Mutating a minibinder against a Caproiciproducens nucleoside-triphosphatase

The target was a nucleoside-triphosphatase from Caproiciproducens.

Target sequence: MITMITGDINCGKTTAFIEIYKKNRRGDGFALPKFFISGKPAGQNIMRLSTAEQKIFSFTDGFEYKRQSVSFRYKNYHFTETGLTFAYEIADEIMKKNINPVYIDEIGPVEIMKKGFYPVILSMLDLKRDLFLVVRSSCYNDVVNLFQITPDHIIAL

Starting binder: DDDDDIADELFSAAGSSPAAYAMLRAVLRHIKNPDDVLELLSMLRGAKNPSEREDAIREFLARRRRRRRR

Folding the sequences together gives this model.
Amino acid sequence: MITMITGDINCGKTTAFIEIYKKNRRGDGFALPKFFISGKPAGQNIMRLSTAEQKIFSFTDGFEYKRQSVSFRYKNYHFTETGLTFAYEIADEIMKKNINPVYIDEIGPVEIMKKGFYPVILSMLDLKRDLFLVVRSSCYNDVVNLFQITPDHIIAL
Amino acid sequence: DDDDDIADELFSAAGSSPAAYAMLRAVLRHIKNPDDVLELLSMLRGAKNPSEREDAIREFLARRRRRRRR
Repeated sequence: MITMITGDINCGKTTAFIEIYKKNRRGDGFALPKFFISGKPAGQNIMRLSTAEQKIFSFTDGFEYKRQSVSFRYKNYHFTETGLTFAYEIADEIMKKNINPVYIDEIGPVEIMKKGFYPVILSMLDLKRDLFLVVRSSCYNDVVNLFQITPDHIIAL
Repeated sequence: DDDDDIADELFSAAGSSPAAYAMLRAVLRHIKNPDDVLELLSMLRGAKNPSEREDAIREFLARRRRRRRR
């Protein structure tokens, strides 16, 4: 079973995603809550849903990033080795413990370029896991085509 | 034995990238077919830097997805 939560940027997708996880009380995965420095949007953390543990996942050009090893860039965001490593470690533990369903926030332009969470998604599809995916509305068709999936349920925000 | 040697070589071929190592570990969690493991190793040996190693893992998974869909 694949459920997609869709919406435009800043429409509350991450909040809705976390509320769905809390109501279901099953599974594990991660969310990308934003963080702010001096009131300005500065990046995203990656937060494991079952533990609330967080790592820095991305930061903007204006943020001092010398303490973070950057894996790749997209637009004005730098994506950290720390955050990607954390995502992949969560995926490994989900597979080791046979955890289901799996919650992934967000699939967008980065994953369409086959970066970010792309290998996590392919691995979960290979294992036929039940998925809750946050998908940016503008990327919906590209995501369906790239991963060759048809969602069983869509929650449009 | 052969499984231990292949796993050691795969982790060595992933290089020093923490993300590539973590992704490789996760992939090997569910890839059991020895032919698939050897294919992954061959693709990693062809990679010349950490970026190419990550690309090799992604391409391996994409090829596997296409085969399982046919």

All structures and effects here were computed, by modelling each complex and comparing the predicted interfaces, and none was measured.

Round 1. H30Q changed the binder's second helix. The starting design, which served as the reference, had no reliable docking position, so H30 had no assignable partners. The predicted effect was negative. The variant was not placed reliably either, leaving no contacts to explain the difference.

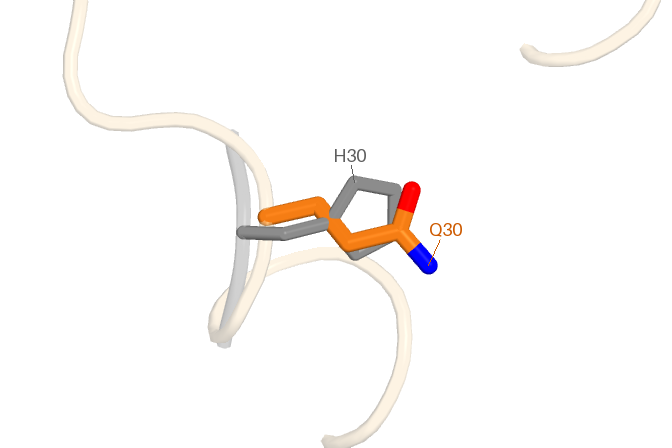
H30Q, with no target residue near enough to draw; close-ups show old side chains in gray, new ones in orange and target residues in blue. Throughout, dashed lines are the polar contacts of just the one model drawn; the description keeps to bonds found in a majority of the models.

Round 2. R69N replaced an arginine near the end of the binder's fourth helix, again with no known partners. This was computed to be favorable and became the reference. The binder now docked confidently, with N69 hydrogen-bonded to target Q148. A short, neutral amide may suit that loop better than another charge in an arginine-rich tail.

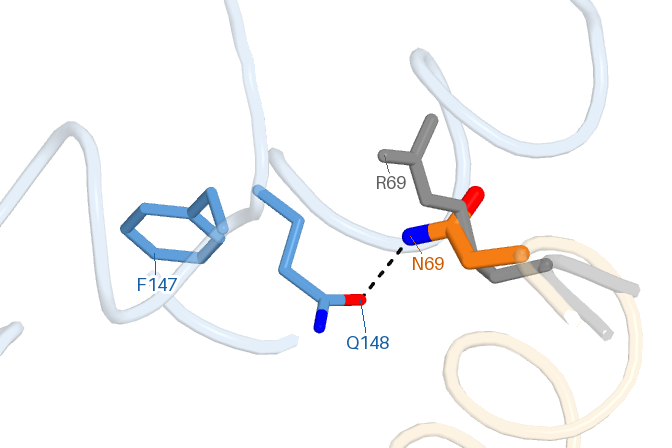
R69N with target F147 and Q148.

Round 3. H30V removed a histidine that, in the docked reference, lay against target M95, S123, D126 and L127 and hydrogen-bonded to S123 and D126. The result was a predicted loss. Valine reached only S123 and L127, and binder R29 came near the like-charged target K96. The shorter reach and missing hydrogen bonds probably both mattered.

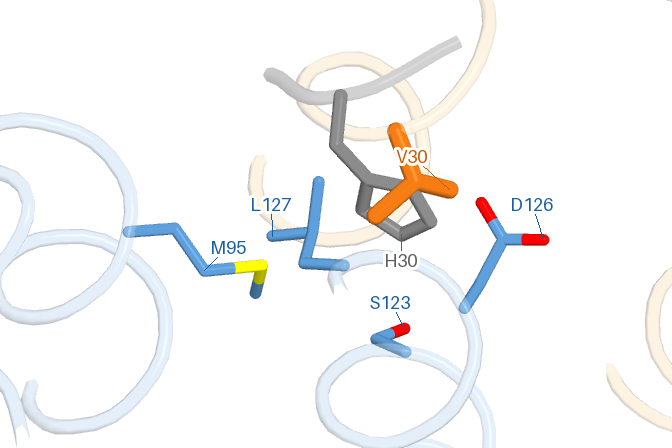
H30V with target M95, S123, D126 and L127.

Round 4. I31W enlarged a binder loop residue that only grazed target D126. The predicted effect was strongly negative, and the model could no longer place the binder reliably. So light a contact hardly explains this, though the bulky indole may have disturbed the loop.

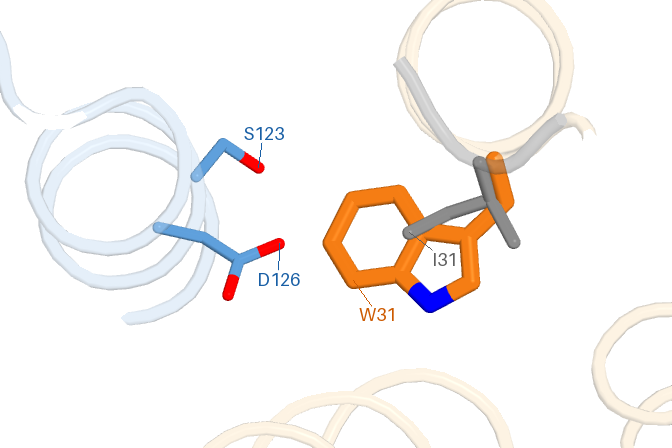
I31W with target S123 and D126.

Round 5. A19Q lengthened a second-helix alanine that rested against target L84 and Y88, its backbone hydrogen-bonded to E81 and T85. A large predicted loss followed, with no dependable docking. Backbone bonds require a close approach, which a longer side chain plausibly obstructed.

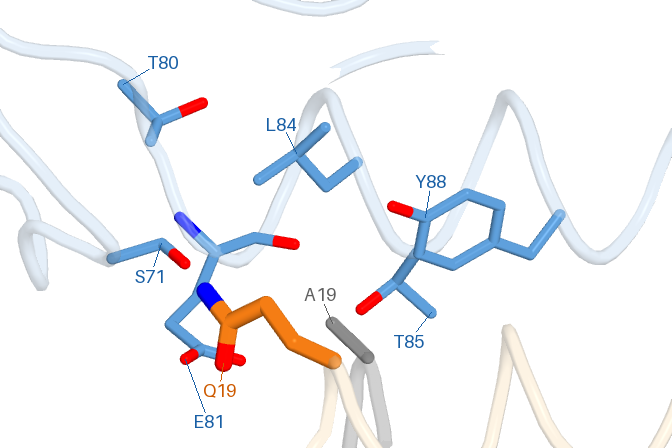
A19Q with nearby target residues, including E81, L84, T85 and Y88.

Round 6. A26W/R68S changed both binding helices. A26 had touched target D92. R68 had formed a salt bridge and a backbone hydrogen bond with target D126, while sitting near the like-charged K128. The pair was computed to be highly unfavorable, and docking became uncertain. Either a rigid, oversized tryptophan or the missing salt bridge could have been responsible.

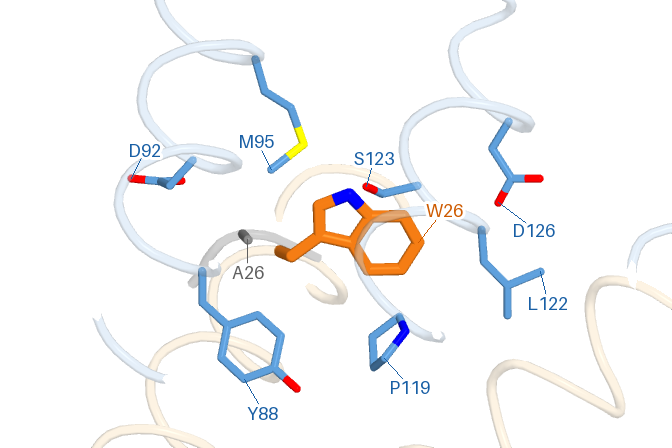
A26W with nearby target residues, including Y88, D92, M95 and P119.

Round 7. L61I swapped isomers in the fourth helix, where leucine nestled against target P119 and L122. The predicted effect was sharply negative, leaving no trustworthy placement. Both residues are hydrophobic, so shape was the likely issue: isoleucine branches nearer the backbone and is less suited to helices.

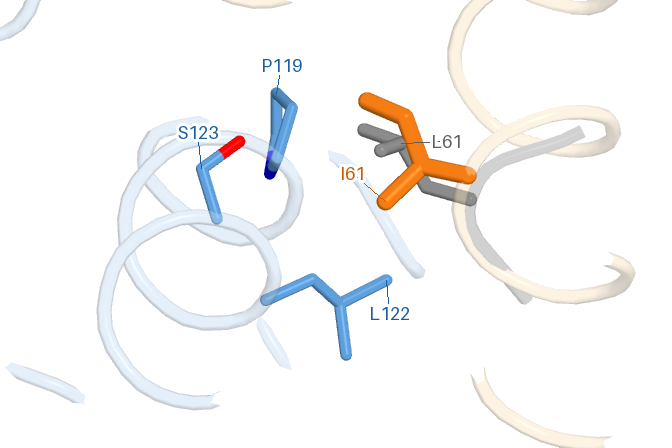
L61I with target P119, L122 and S123.

Round 8. H30F put a nonpolar ring in place of the histidine that hydrogen-bonded to target S123 and D126. It was computed to be unfavorable. Phenylalanine kept all four packing partners but neither hydrogen bond. Elsewhere, binder R29 gained contact with target D92, and binder N69 lost its bond to Q148. Filling the space was apparently not enough.

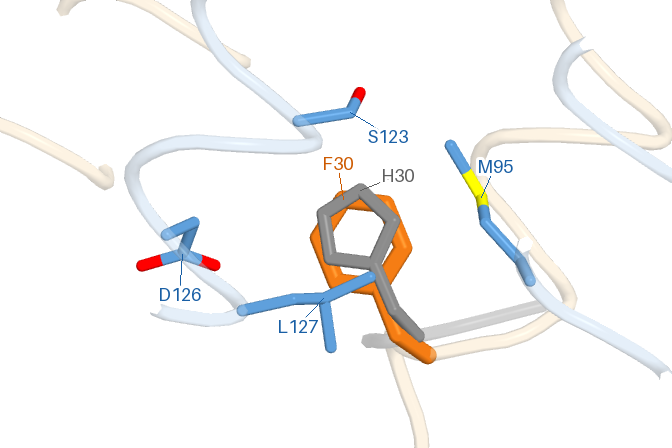
H30F with target M95, S123, D126 and L127.

Round 9. H30Q returned, now on the R69N background, where histidine both packed and hydrogen-bonded around target S123 and D126. The predicted loss was large, and no reliable pose remained. Glutamine can hydrogen-bond but has no ring. Together with valine and phenylalanine, this suggested that the site favors histidine's combination of flat shape and polarity.

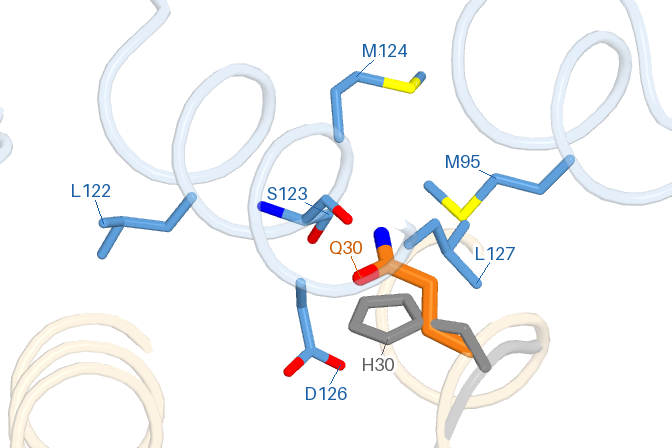
H30Q with nearby target residues, including M95, S123, D126 and L127.

Round 10. V27K/R58F altered a valine that just brushed target S123 and an arginine that lay on Y118 and hydrogen-bonded to the K114 backbone. Together they were computed to be very unfavorable, with no settled docking. A charge at a tight spot or a stiff ring by the target loop might be the cause, but the two were not separated.

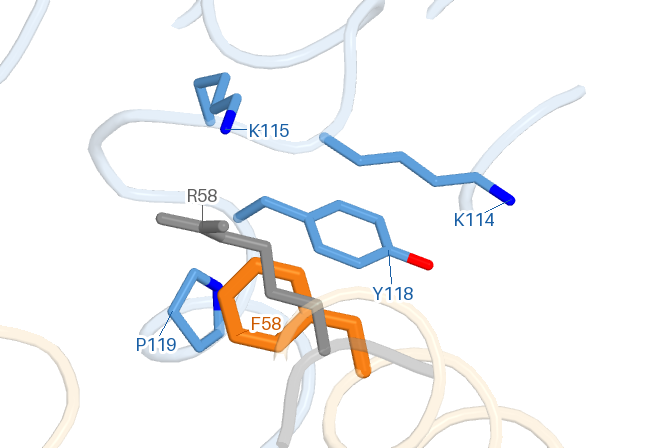
R58F with target K114, K115, Y118 and P119.

Round 11. E54M replaced a fourth-helix glutamate that sat near the target's likewise negative E81. This brought a large predicted gain and a new reference. M54 packed against target Y88, and binder P18, M23 and A26 picked up contacts with T85, V120 and M95, respectively. Trading repulsion for nonpolar packing probably let the helices seat more snugly.

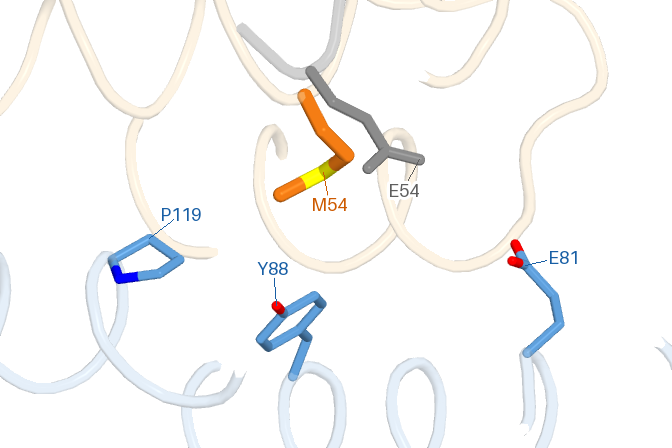
E54M with target E81, Y88 and P119.

Round 12. R64G removed the fourth-helix side chain that formed a salt bridge with target D126. The predicted effect was heavily negative, and the binder had no dependable position. Glycine cannot pair with the aspartate and may also have loosened the helix.

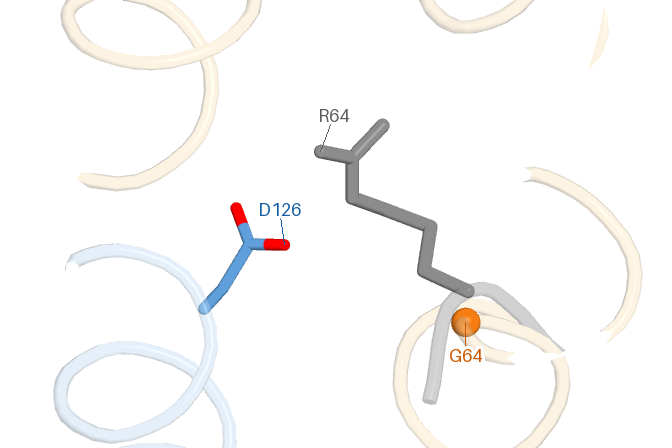
R64G with target D126.

Round 13. R64E reversed the charge of that same salt-bridging arginine. This too was a large predicted loss, with docking unresolved. Glutamate tolerates helices well but would repel target D126, so the missing positive charge was the simplest explanation for both variants.

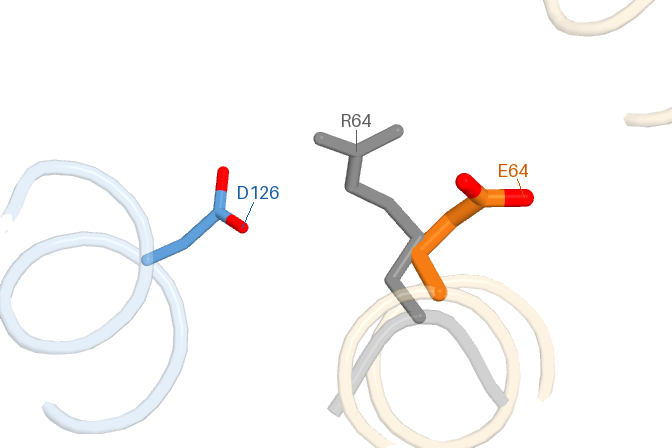
R64E with target D126.

Round 14. A26M/R58A changed an alanine touching target D92 and M95, and an arginine that contacted K115 and Y118 and bonded to the K114 backbone. The predicted effect was positive, and the pair entered the reference. M26 reached target Y88, A91, D92, M95, P119 and V120, while A58 kept only Y118. Binder D55 gained a salt bridge to K115 and A22 met T85, although R66 neared the like-charged K114. Binder A19 lost Y88, M23 lost V120, and R29 lost its bond to the D92 backbone. Flexible methionine may have fitted where tryptophan could not, and removing an arginine beside two lysines may have helped, but neither mutation was tested alone.

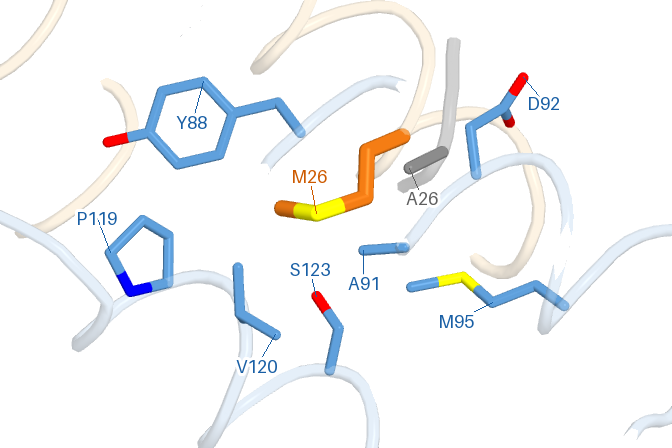
A26M with nearby target residues, including Y88, A91, M95, P119 and V120.

Round 15. L28A trimmed a second-helix leucine that had no lasting target contact. The predicted effect was neutral, and the reference stayed. A28 also lay clear of the target, which probably explains the tolerance, though binder R29 gained packing and a backbone hydrogen bond with target D92.

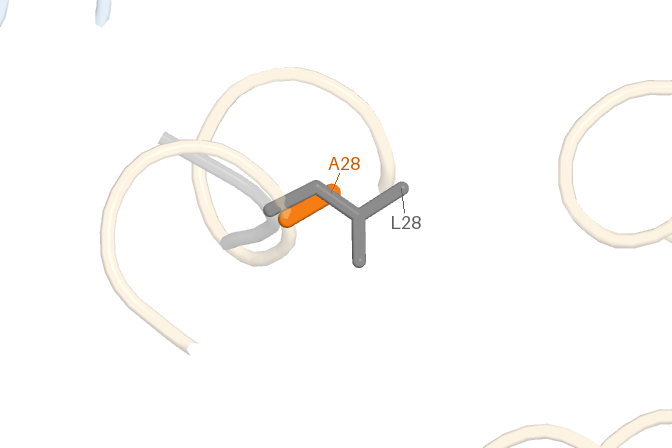
L28A, with no target residue near enough to draw.

Round 16. V27L/R29K made two conservative changes. V27 had skimmed target S123, while R29 had paired with D92 and lain along M95 and K96. The combination was computed to be unfavorable. K29 kept those partners, and L27 lightly touched P119 and S123. Binder A19, A58 and R65 gained contacts with Y88, K114 and L122, respectively, but M26 lost Y88, R65 lost L125, and H30 lost its hydrogen bond to S123. A small shift in seating may have been the cost, with neither mutation singled out.

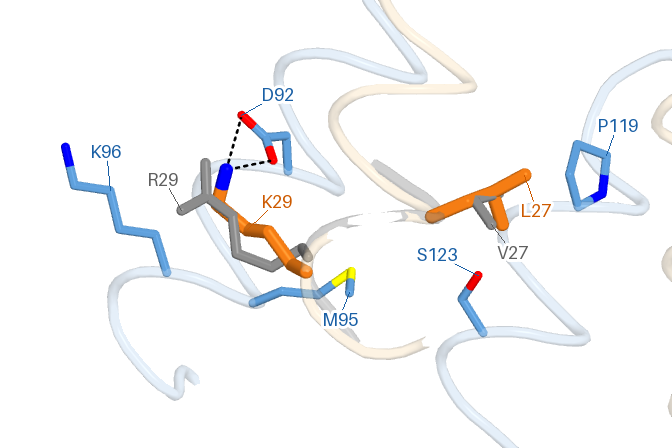
V27L/R29K with target D92, M95, K96, P119 and S123.

Round 17. M23Q put a polar side chain where methionine rested on target Y88 and P119. The prediction was essentially unchanged, so the reference kept M23. Glutamine retained both contacts, suggesting that length mattered more here than hydrophobicity.

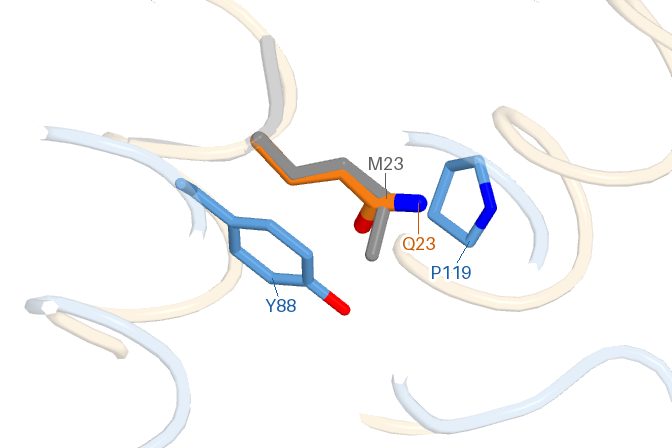
M23Q with target Y88 and P119.

The best design came from round 14 and carried A26M/E54M/R58A/R69N. It had a confidently modelled interface and a large predicted gain over the start.

Final binder: DDDDDIADELFSAAGSSPAAYAMLRMVLRHIKNPDDVLELLSMLRGAKNPSERMDAIAEFLARRRRRRNR

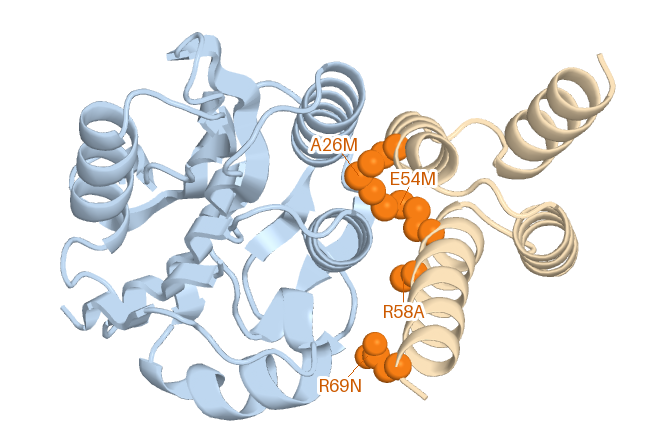
The final complex, with the target in pale blue, the binder in pale orange and the mutated side chains as orange spheres.

For this target, the predictions favor two binder helices covering the largely nonpolar patch around target Y88, M95, P119, V120 and L122. They favor flexible nonpolar side chains at binder 54 and probably 26, leucine at 61, and a small residue at 19, where the backbone meets target E81 and T85. Alanine at 58 was favored in combination with M26. Position 23 accepted glutamine, and 28 accepted alanine.

Around that patch, the predictions favor matched polar partners: histidine at binder 30 for target S123 and D126, arginine at 64 and probably 68 for D126, and asparagine at 69 for Q148. Binder R25 and R29 paired with target D92, and binder D55 with K115, though none was tested alone. The predictions argue against negative charge at binder 54 or 64, added bulk at 19 or 31, and assuming that a similar side chain will do at 30 or 61.